Mutations in a minibinder against a DUF4105 domain-containing protein

A phenylalanine on a loop of the target, surrounded by binder side chains, was the most distinctive residue of this site. The target was a DUF4105 domain-containing protein from Prevotellaceae, and the binder was a helical design of 71 residues. None of these binders was made or assayed, so every structure and binding effect is a prediction.

Target sequence: MKKIKYILFALLLTAATGASAKRIQPAHVYMFGFSASFQDSIIYITDIQDVRGAWMDSKTKFLEGRDHYSYQLKEYFADSLQLQQRVCMTFFATSKKKAERKKEKLLSKYIDKKKKLIYDIRRVSIQDFKFEPVNMSPEQ

Starting binder sequence: GPNYNFSPEELEAMEILLMLYHQYGMDADELRAFIKAVKDPKKRRILRRALRFLIKKGMIEGDPDADDDDD

Structure prediction before any mutation:
């Protein structure tokens, strides 16, 4: 039985009960961005970045504000590269080794596609794009 | 090539499905179960169409015609 079904069910139960999940701020959240478009065959992938000050849900281990991190990447493509219509996703882990394994696994699904789509994999360096932590601290 | 112009809602739906597929390891059947659990029927329809599209494009493995009768 897959872990994601329990995570989905837990999210539904949390909404129904009104119980507040506790946010934690790990010392490190290692993030990387992934972007694709259906208007080209280019995949952009960022360096793994050590994002200090990020927040996570203590129970589900979901990254708090993940949509805001993905929006930062979407804005980079729109503003700096004039690229619209991109799917932008943020991947994360609390250890660098786990983040590296996630990145390798993700890329393996797009590198070896011999007869379908041939993707042009392009790196986005941290000098070109840097994630900024989303503030999810409790209200003062 | 083909000129795709997705609404913000369609792009978000594809991002959600790809995140569940790549980050959380859900297969196409699990993604269909997730879509059925979404309460908003308009969002369910958008997600269902996005899943079919991603399968047809080869970004998610699965049968694109598995829920043809649910339109």
């Amino acid at each position: 039985m897959k872990k994601i079904k329990y995570i989905l069910f837990a999210l539904l139960l949390t909404a129904a009960t009104g119980a507040s999940a506790k946010r934690i701020q790990p010392a490190h959240v290692y993030m990387f961005g992934f972007s694709a478009s259906f208007q080209d065959s280019i995949i952009y992938i960022t360096d793994i970045q050590d994002v200090r000050g990020a927040w996570m849900d203590s129970k589900t281990k979901f990254l708090e504000g993940r949509d805001h991190y993905s929006y930062q990447l979407k804005e980079y493509f729109a503003d700096s590269l004039q690229l619209q219509q991109r799917v932008c996703m943020t991947f994360f882990a609390t250890s660098k080794k786990k983040a590296e394994r996630k990145k390798e696994k993700l890329l393996s699904k797009y590198i070896d596609k011999k007869k379908k789509l041939i993707y042009d994999i392009r790196r986005v360096s941290i000098q070109d794009f840097k994630f900024e932590p989303v503030n999810m601290s409790p209200e003062q | 090539g083909p000129n795709y112009n997705f609404s913000p809602e369609e792009l978000e739906a594809m991002e959600i499905l790809l995140m569940l597929y790549h980050q959380y390891g859900m297969d196409a059947d699990e993604l269909r179960a997730f879509i059925k659990a979404v309460k908003d029927p308009k969002k369910r329809r958008i997600l269902r169409r996005a899943l079919r599209f991603l399968i047809k494009k080869g970004m998610i493995e699965g049968d694109p015609d598995a829920d043809d009768d649910d339109d």

That phenylalanine, target F38, met binder Y4, F6, M14, F53, L54, K57 and M59. The binder's first helix lay along target strand residues V87, C88, M89 and F91, near the target's basic R66, K74 and K102. Each binder mutant was compared with the parent, meaning the best design up to that point.

Consider N to S at position 5, L to Y at position 11 and M to W at position 14, which together worsened predicted binding. Both new rings rested against target V87, and binder S5 hydrogen-bonded to target Q85, but binder F6 lost its backbone hydrogen bond to that glutamine. The added bulk may have disturbed the binder's loop, though no single mutation could be blamed. The parent was kept.

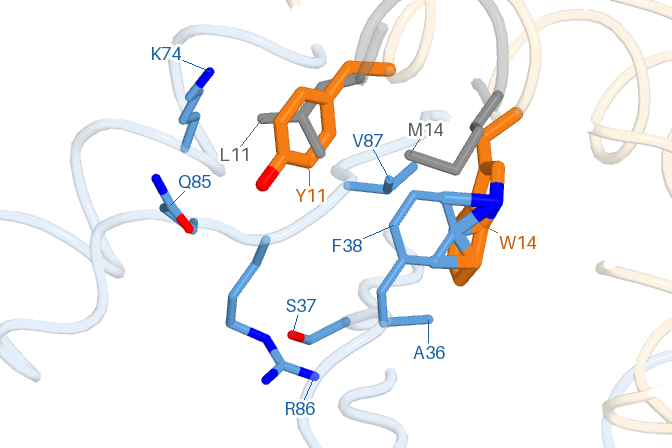
L to Y at position 11 and M to W at position 14 near target F38, Q85 and V87, with old side chains gray, new ones orange and target residues blue. Throughout, dashed lines are the polar contacts of just the one model drawn; the discussion ignores those that don't recur across predictions.

Here L to I at position 11 was examined, and predicted binding was essentially unaffected. Leucine had only grazed target Q85 and V87, and isoleucine likewise brushed target K74, Q85 and R86. So loose a contact probably did little to distinguish the two isomers. The parent stayed.

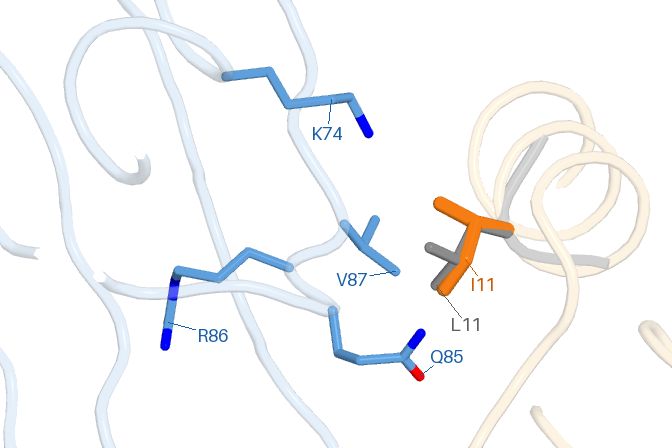
L to I at position 11, with target K74, Q85, R86 and V87.

The mutant with E to L at position 15 was predicted to engage the target less strongly than the parent did. The glutamate had formed a salt bridge with target K74, lain against V87 and C88, and hydrogen-bonded to the C88 backbone. A leucine side chain can make neither polar interaction, which may explain why the mutant could not be placed reliably on the target. Glutamate was retained.

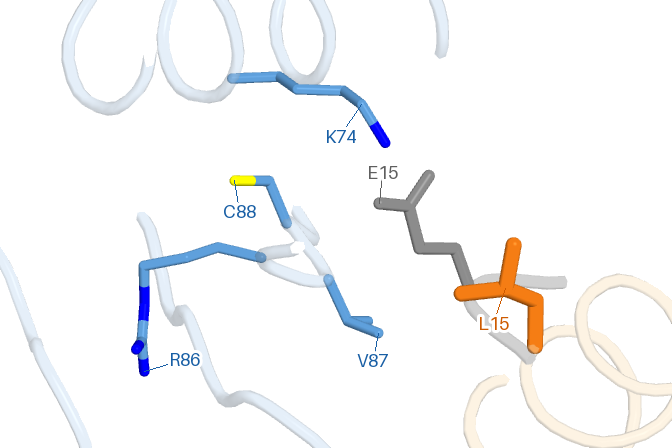
E to L at position 15, with target K74, V87 and C88.

Taken together, F to L at position 6, M to Q at position 19 and M to F at position 59 made the modelled binder bind worse. Binder L6 kept the old contacts, Q19 added hydrogen bonds to target R66 and the T90 backbone, and binder F59 reached target A36. Binder K57, however, came away from target F38. New contacts did not guarantee a gain, and all three mutations were dropped without the cause being isolated.

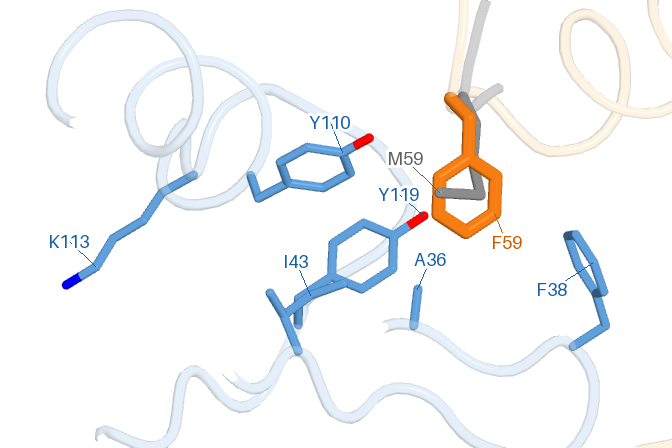
M to F at position 59, with target A36, F38 and Y110.

Consider E to F at position 15, D to E at position 27 and K to W at position 57, which greatly worsened predicted binding. No dependable bound arrangement emerged. In the parent, D27 had no steady contact and K57 leaned on target F38. Losing the polar bonds of binder E15 was again a plausible cause, although the other mutations may have added to the damage. None was kept.

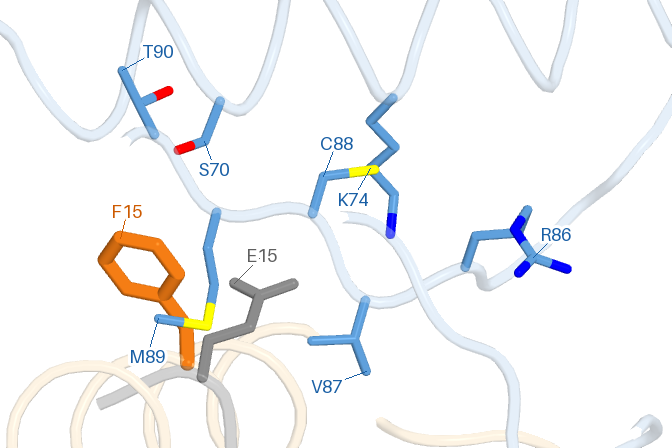
E to F at position 15, with target K74, V87, C88 and M89.

Here M to W at position 59 was examined, and it enhanced predicted binding. Methionine had touched target F38 and Y110, while tryptophan kept both and extended to A36. The binder shifted on the target, and its Q23 settled against target K102. The broad indole ring probably covered this nonpolar patch more fully than a slender methionine could. This mutant became the parent.

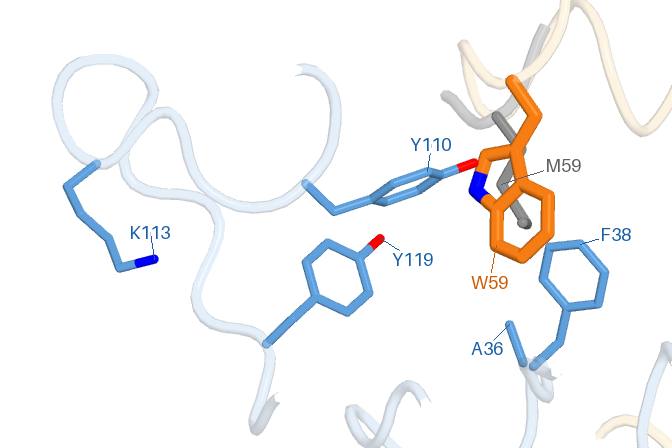
M to W at position 59, with target A36, F38, Y110 and Y119.

With L to V at position 18, the binder was expected to engage the target less strongly than the parent did. Both side chains contacted target M89, and binder W59 even gained target V87, so the contact partners did not explain the loss. Valine is shorter and less comfortable in a helix, and either property could have mattered. Leucine stayed.

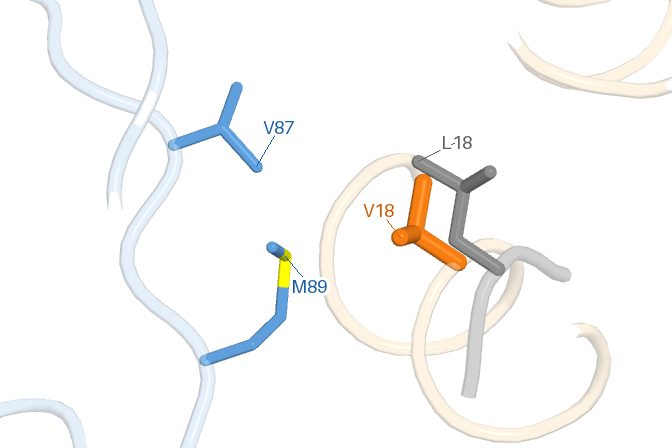
L to V at position 18, with target V87 and M89.

Changing D to G at position 67 made no appreciable difference to computed binding. This position lay in the binder's fourth helix, where neither residue held a steady contact with the target. The mutation was not carried forward.

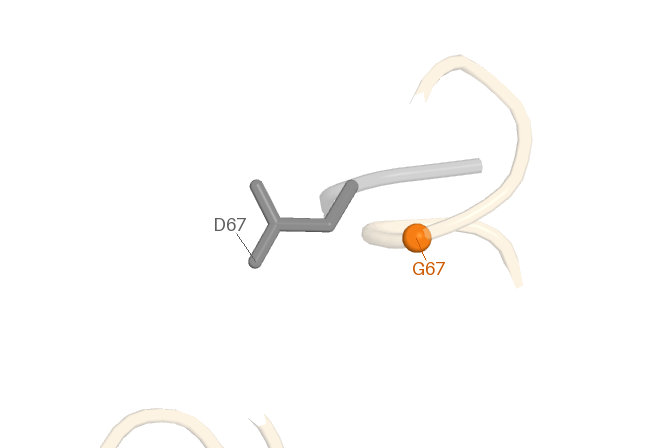
D to G at position 67, with no target residue near enough to be drawn.

Consider V to S at position 38 of the binder, which left predicted binding about the same. Neither residue at this loop position touched the target consistently. Elsewhere, binder G25 gained a backbone hydrogen bond and E30 a salt bridge, both with target K5, and binder M26 met target F9. These additions brought no evident benefit, and the parent stood.

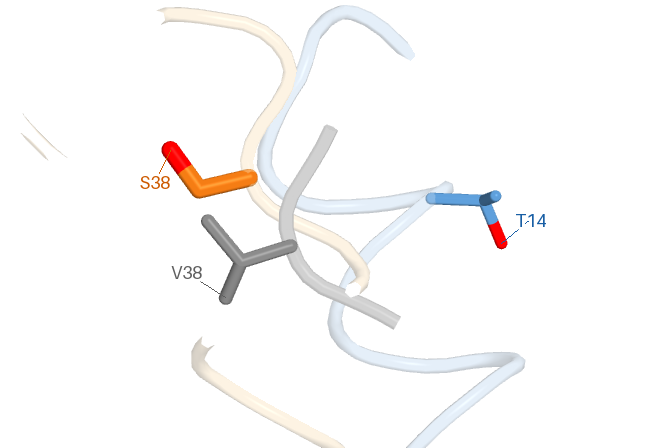
V to S at position 38 of the binder, with target T14.

Here L to F at position 20 was examined, and modelled binding was largely unchanged. Although it belonged to the binder's first helix, this position made no lasting target contact with either side chain, so the ring apparently had nothing to grip. Leucine was kept.

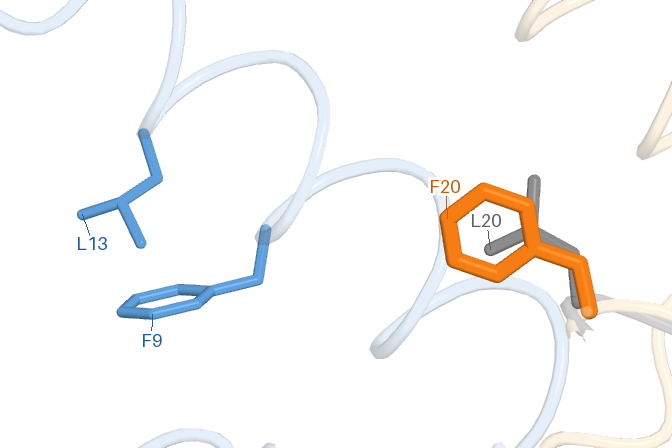
L to F at position 20, with target F9 and L13.

The mutant with F to L at position 53 was predicted to engage the target more strongly than the parent did. From the third helix, both residues pressed against target F38, and after the mutation binder W59 also reached target S37. A smaller side chain may have let the target loop nestle in more comfortably. This mutant became the parent, carrying L53 and W59.

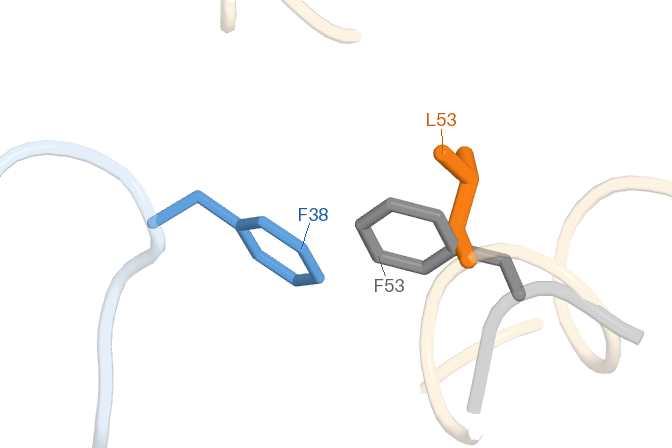
F to L at position 53, with target F38.

In combination, L to I at position 11, H to L at position 22 and Q to D at position 23 made the modelled binder bind better. Binder I11 now rested on target V87. Position 22 gave up its hydrogen bond to target Y110 and its contact with K109, and the leucine sat among target F34, M89, F91, L106 and Y110, a pocket suited to a nonpolar side chain. Position 23 traded its contacts with target F92 for salt bridges to R66 and K102, while binder Y24 gained a hydrogen bond to target R66 and binder N5 lost one to target Q85.

Since I11 had been neutral in an earlier parent, positions 22 and 23 were the likelier contributors, but neither was tested alone. All three mutations passed into the new parent.

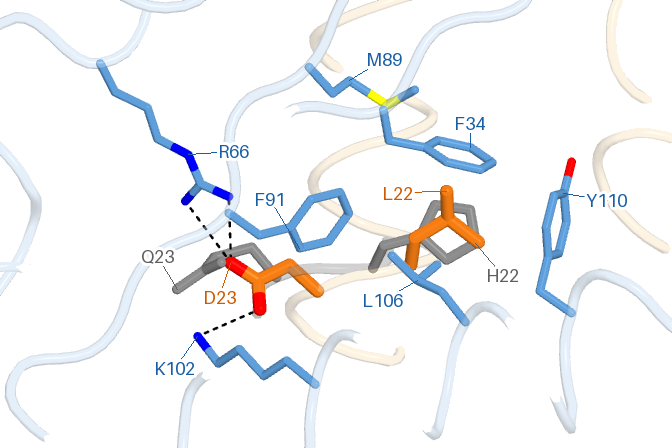
H to L at position 22 and Q to D at position 23, with target F34, R66, M89, F91, K102, L106 and Y110.

Consider E to I at position 15, L to Y at position 18 and Y to W at position 24, which sharply worsened predicted binding. The mutant had no trustworthy placement on the target. All three replaced residues had been contacts on the first helix, with E15 bridging to target K74, L18 touching target M89 and Y24 meeting target F62 and R66. The result fitted the earlier losses at position 15 without isolating that cause, and the parent remained.

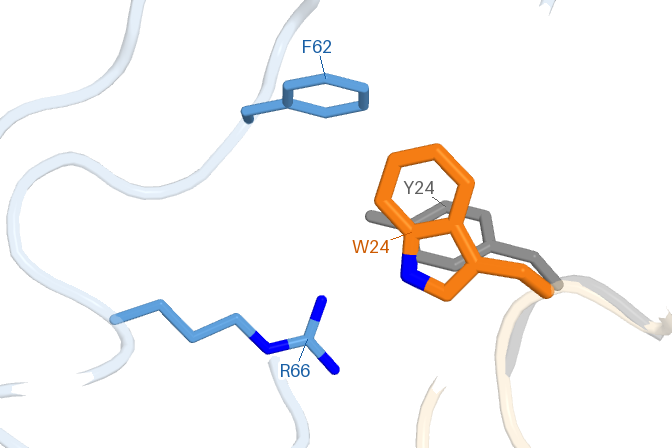
Y to W at position 24, with the mutant laid onto the parent's pose beside target F62 and R66.

Here Y to A at position 24 was examined, and it greatly diminished predicted binding. Tyrosine had lain against target F62 and hydrogen-bonded to R66, whereas alanine only skimmed target K5. Binder L22 also lost target F34, suggesting that the tyrosine helped to seat its neighbours as well as making its own contacts. It was retained.

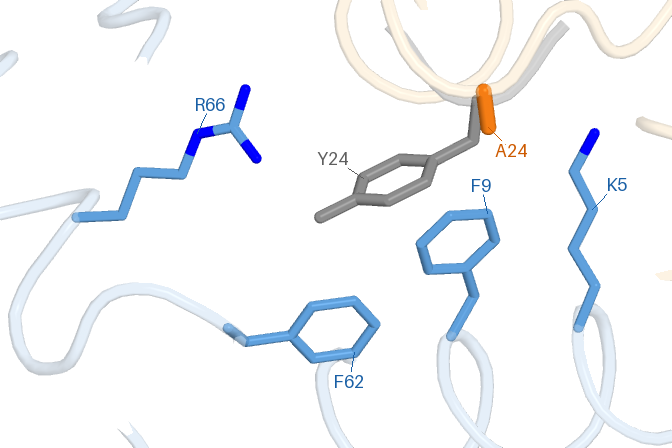
Y to A at position 24, with target K5, F62 and R66.

The mutant with I to T at position 11, G to D at position 25 and L to F at position 53 was predicted to engage the target far less strongly than the parent did. The binder shifted, its D25 forming a salt bridge with target K105 and its Y21 and L22 meeting target K109. However, positions 11 and 14 lost target V87, and binder Y4 and F6 lost their backbone hydrogen bonds to target Q39 and Q85. Binder F53 still touched target F38 but reversed an earlier gain. The effects could not be separated, and the set was dropped.

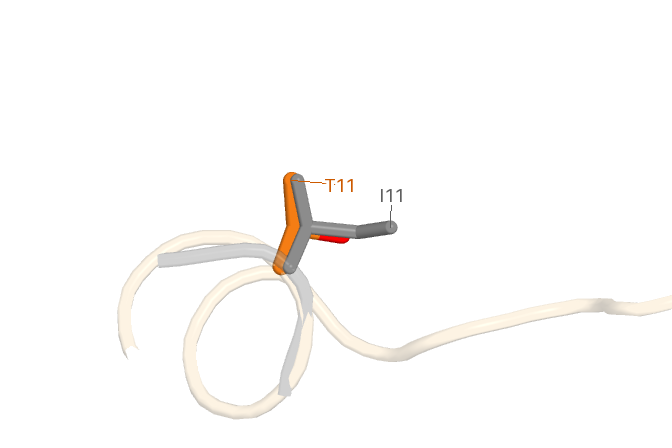
I to T at position 11, with the parent laid onto the new pose and no target residue near enough to be drawn.

Changing M to A at position 14 made computed binding much worse. Methionine had spanned target F38 and V87, while alanine reached only F38. Binder Y4 and W59 came off target F38 and binder L22 left target M89, although binder I11 gained target F38 and binder Y21 and L22 gained target K109. The long side chain probably tied the packing around the target's loop to that along its strand. Methionine stayed.

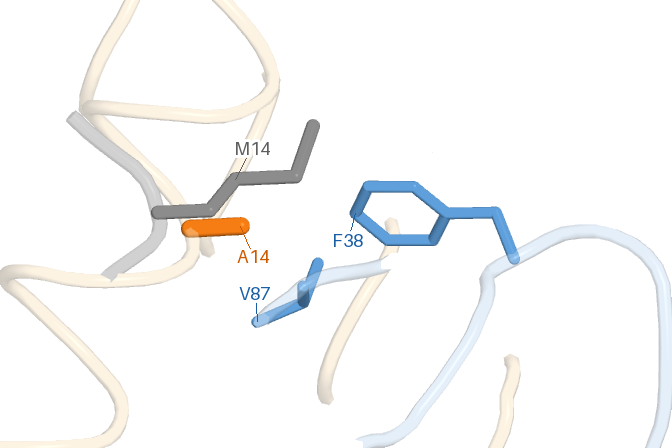
M to A at position 14, with target F38 and V87.

Consider Y to N at position 24, which worsened predicted binding. Asparagine scarcely reached target F62 and made no hydrogen bond to R66. Binder L22 lost target F34 and M89, while binder M19 and E30 picked up target M89 and K5, respectively. The penalty was milder than with alanine, but polarity apparently could not replace the tyrosine's ring and reach. The parent was kept.

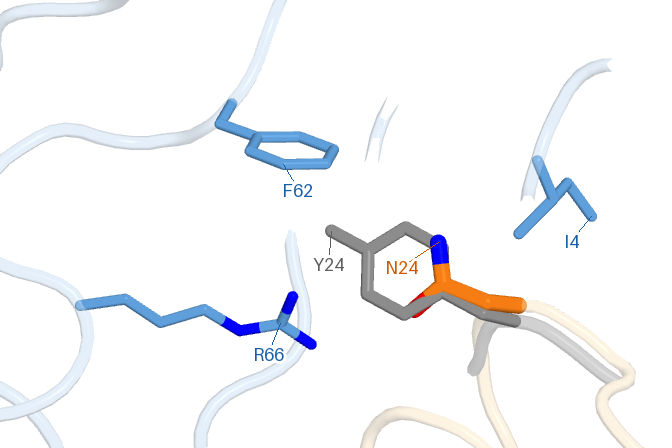
Y to N at position 24, with target I4, F62 and R66.

Here M to D at position 19 was examined, and predicted binding was severely diminished. Methionine had lain along target R66, and aspartate formed a salt bridge with it instead, while binder L22 lost target F34 and gained K109. The ion pair may not have repaid the lost packing and the cost of stripping water from a carboxylate, especially with binder D23 already paired to that arginine. The mutation was dropped.

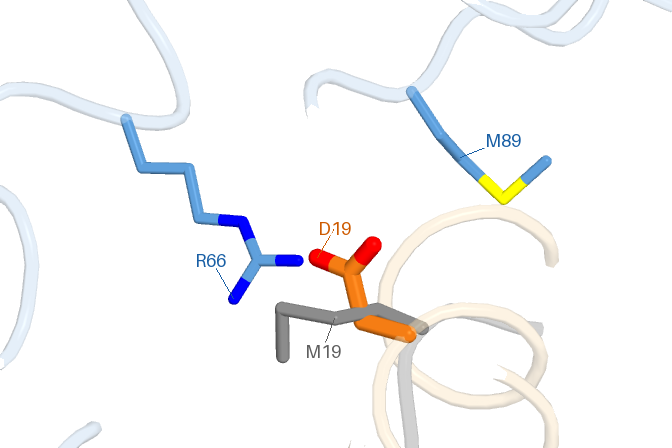
M to D at position 19, with target R66 and M89.

The mutant with Y to S at position 4, M to W at position 26 and K to Y at position 57 was expected to engage the target less strongly than the parent did. Position 4 lost its contact with target F38 and its backbone hydrogen bond to Q39. Binder W26 lay on target Y6 and I7, where methionine had only grazed I7, and position 57 stayed against target F38. Losing binder Y4 was a plausible but unproven cause, and the parent stood.

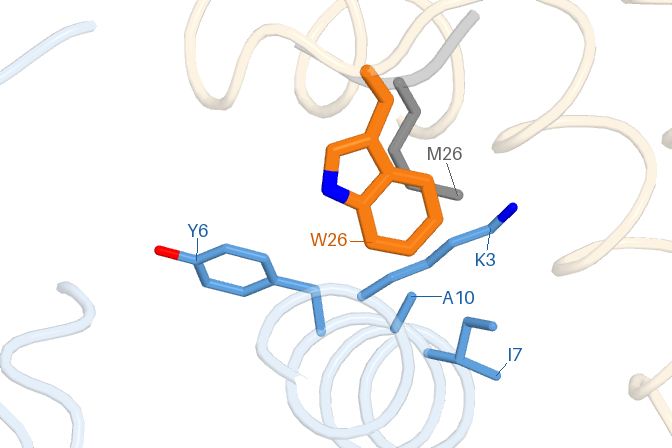
M to W at position 26, with target K3, Y6, I7 and A10.

The best design overall therefore carried L to I at position 11, H to L at position 22, Q to D at position 23, F to L at position 53 and M to W at position 59. It was predicted to bind far better than the starting binder, and its interface was modelled with confidence.

Final binder sequence: GPNYNFSPEEIEAMEILLMLYLDYGMDADELRAFIKAVKDPKKRRILRRALRLLIKKGWIEGDPDADDDDD

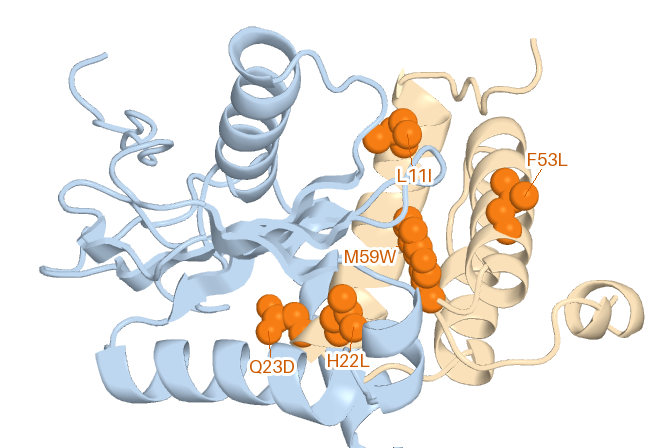
The whole final complex, with the target pale blue, the binder pale orange and the side chains that differ from the start as orange spheres.

The predictions favored a largely nonpolar collar around target F38, with a long methionine at binder position 14, leucine rather than phenylalanine at 53 and tryptophan at 59. Binder Y4, F6, L54 and K57 completed it, though none was tested alone. Along the first helix, they favored glutamate at 15 for target K74 and the C88 backbone, leucine at 18 against target M89, methionine at 19 beside target R66, and tyrosine at 24 for target F62 and R66. Isoleucine at 11, a pocket-filling leucine at 22 and an aspartate at 23 facing target R66 and K102 were favored as a group.

Mutations at binder positions 20, 38 and 67, which lacked steady contacts, offered no predicted gain. The predictions argued against nonpolar replacements at 15, against shortening the side chains at 14, 18 or 24, and against aspartate at 19, even with a positive charge beside it on the target.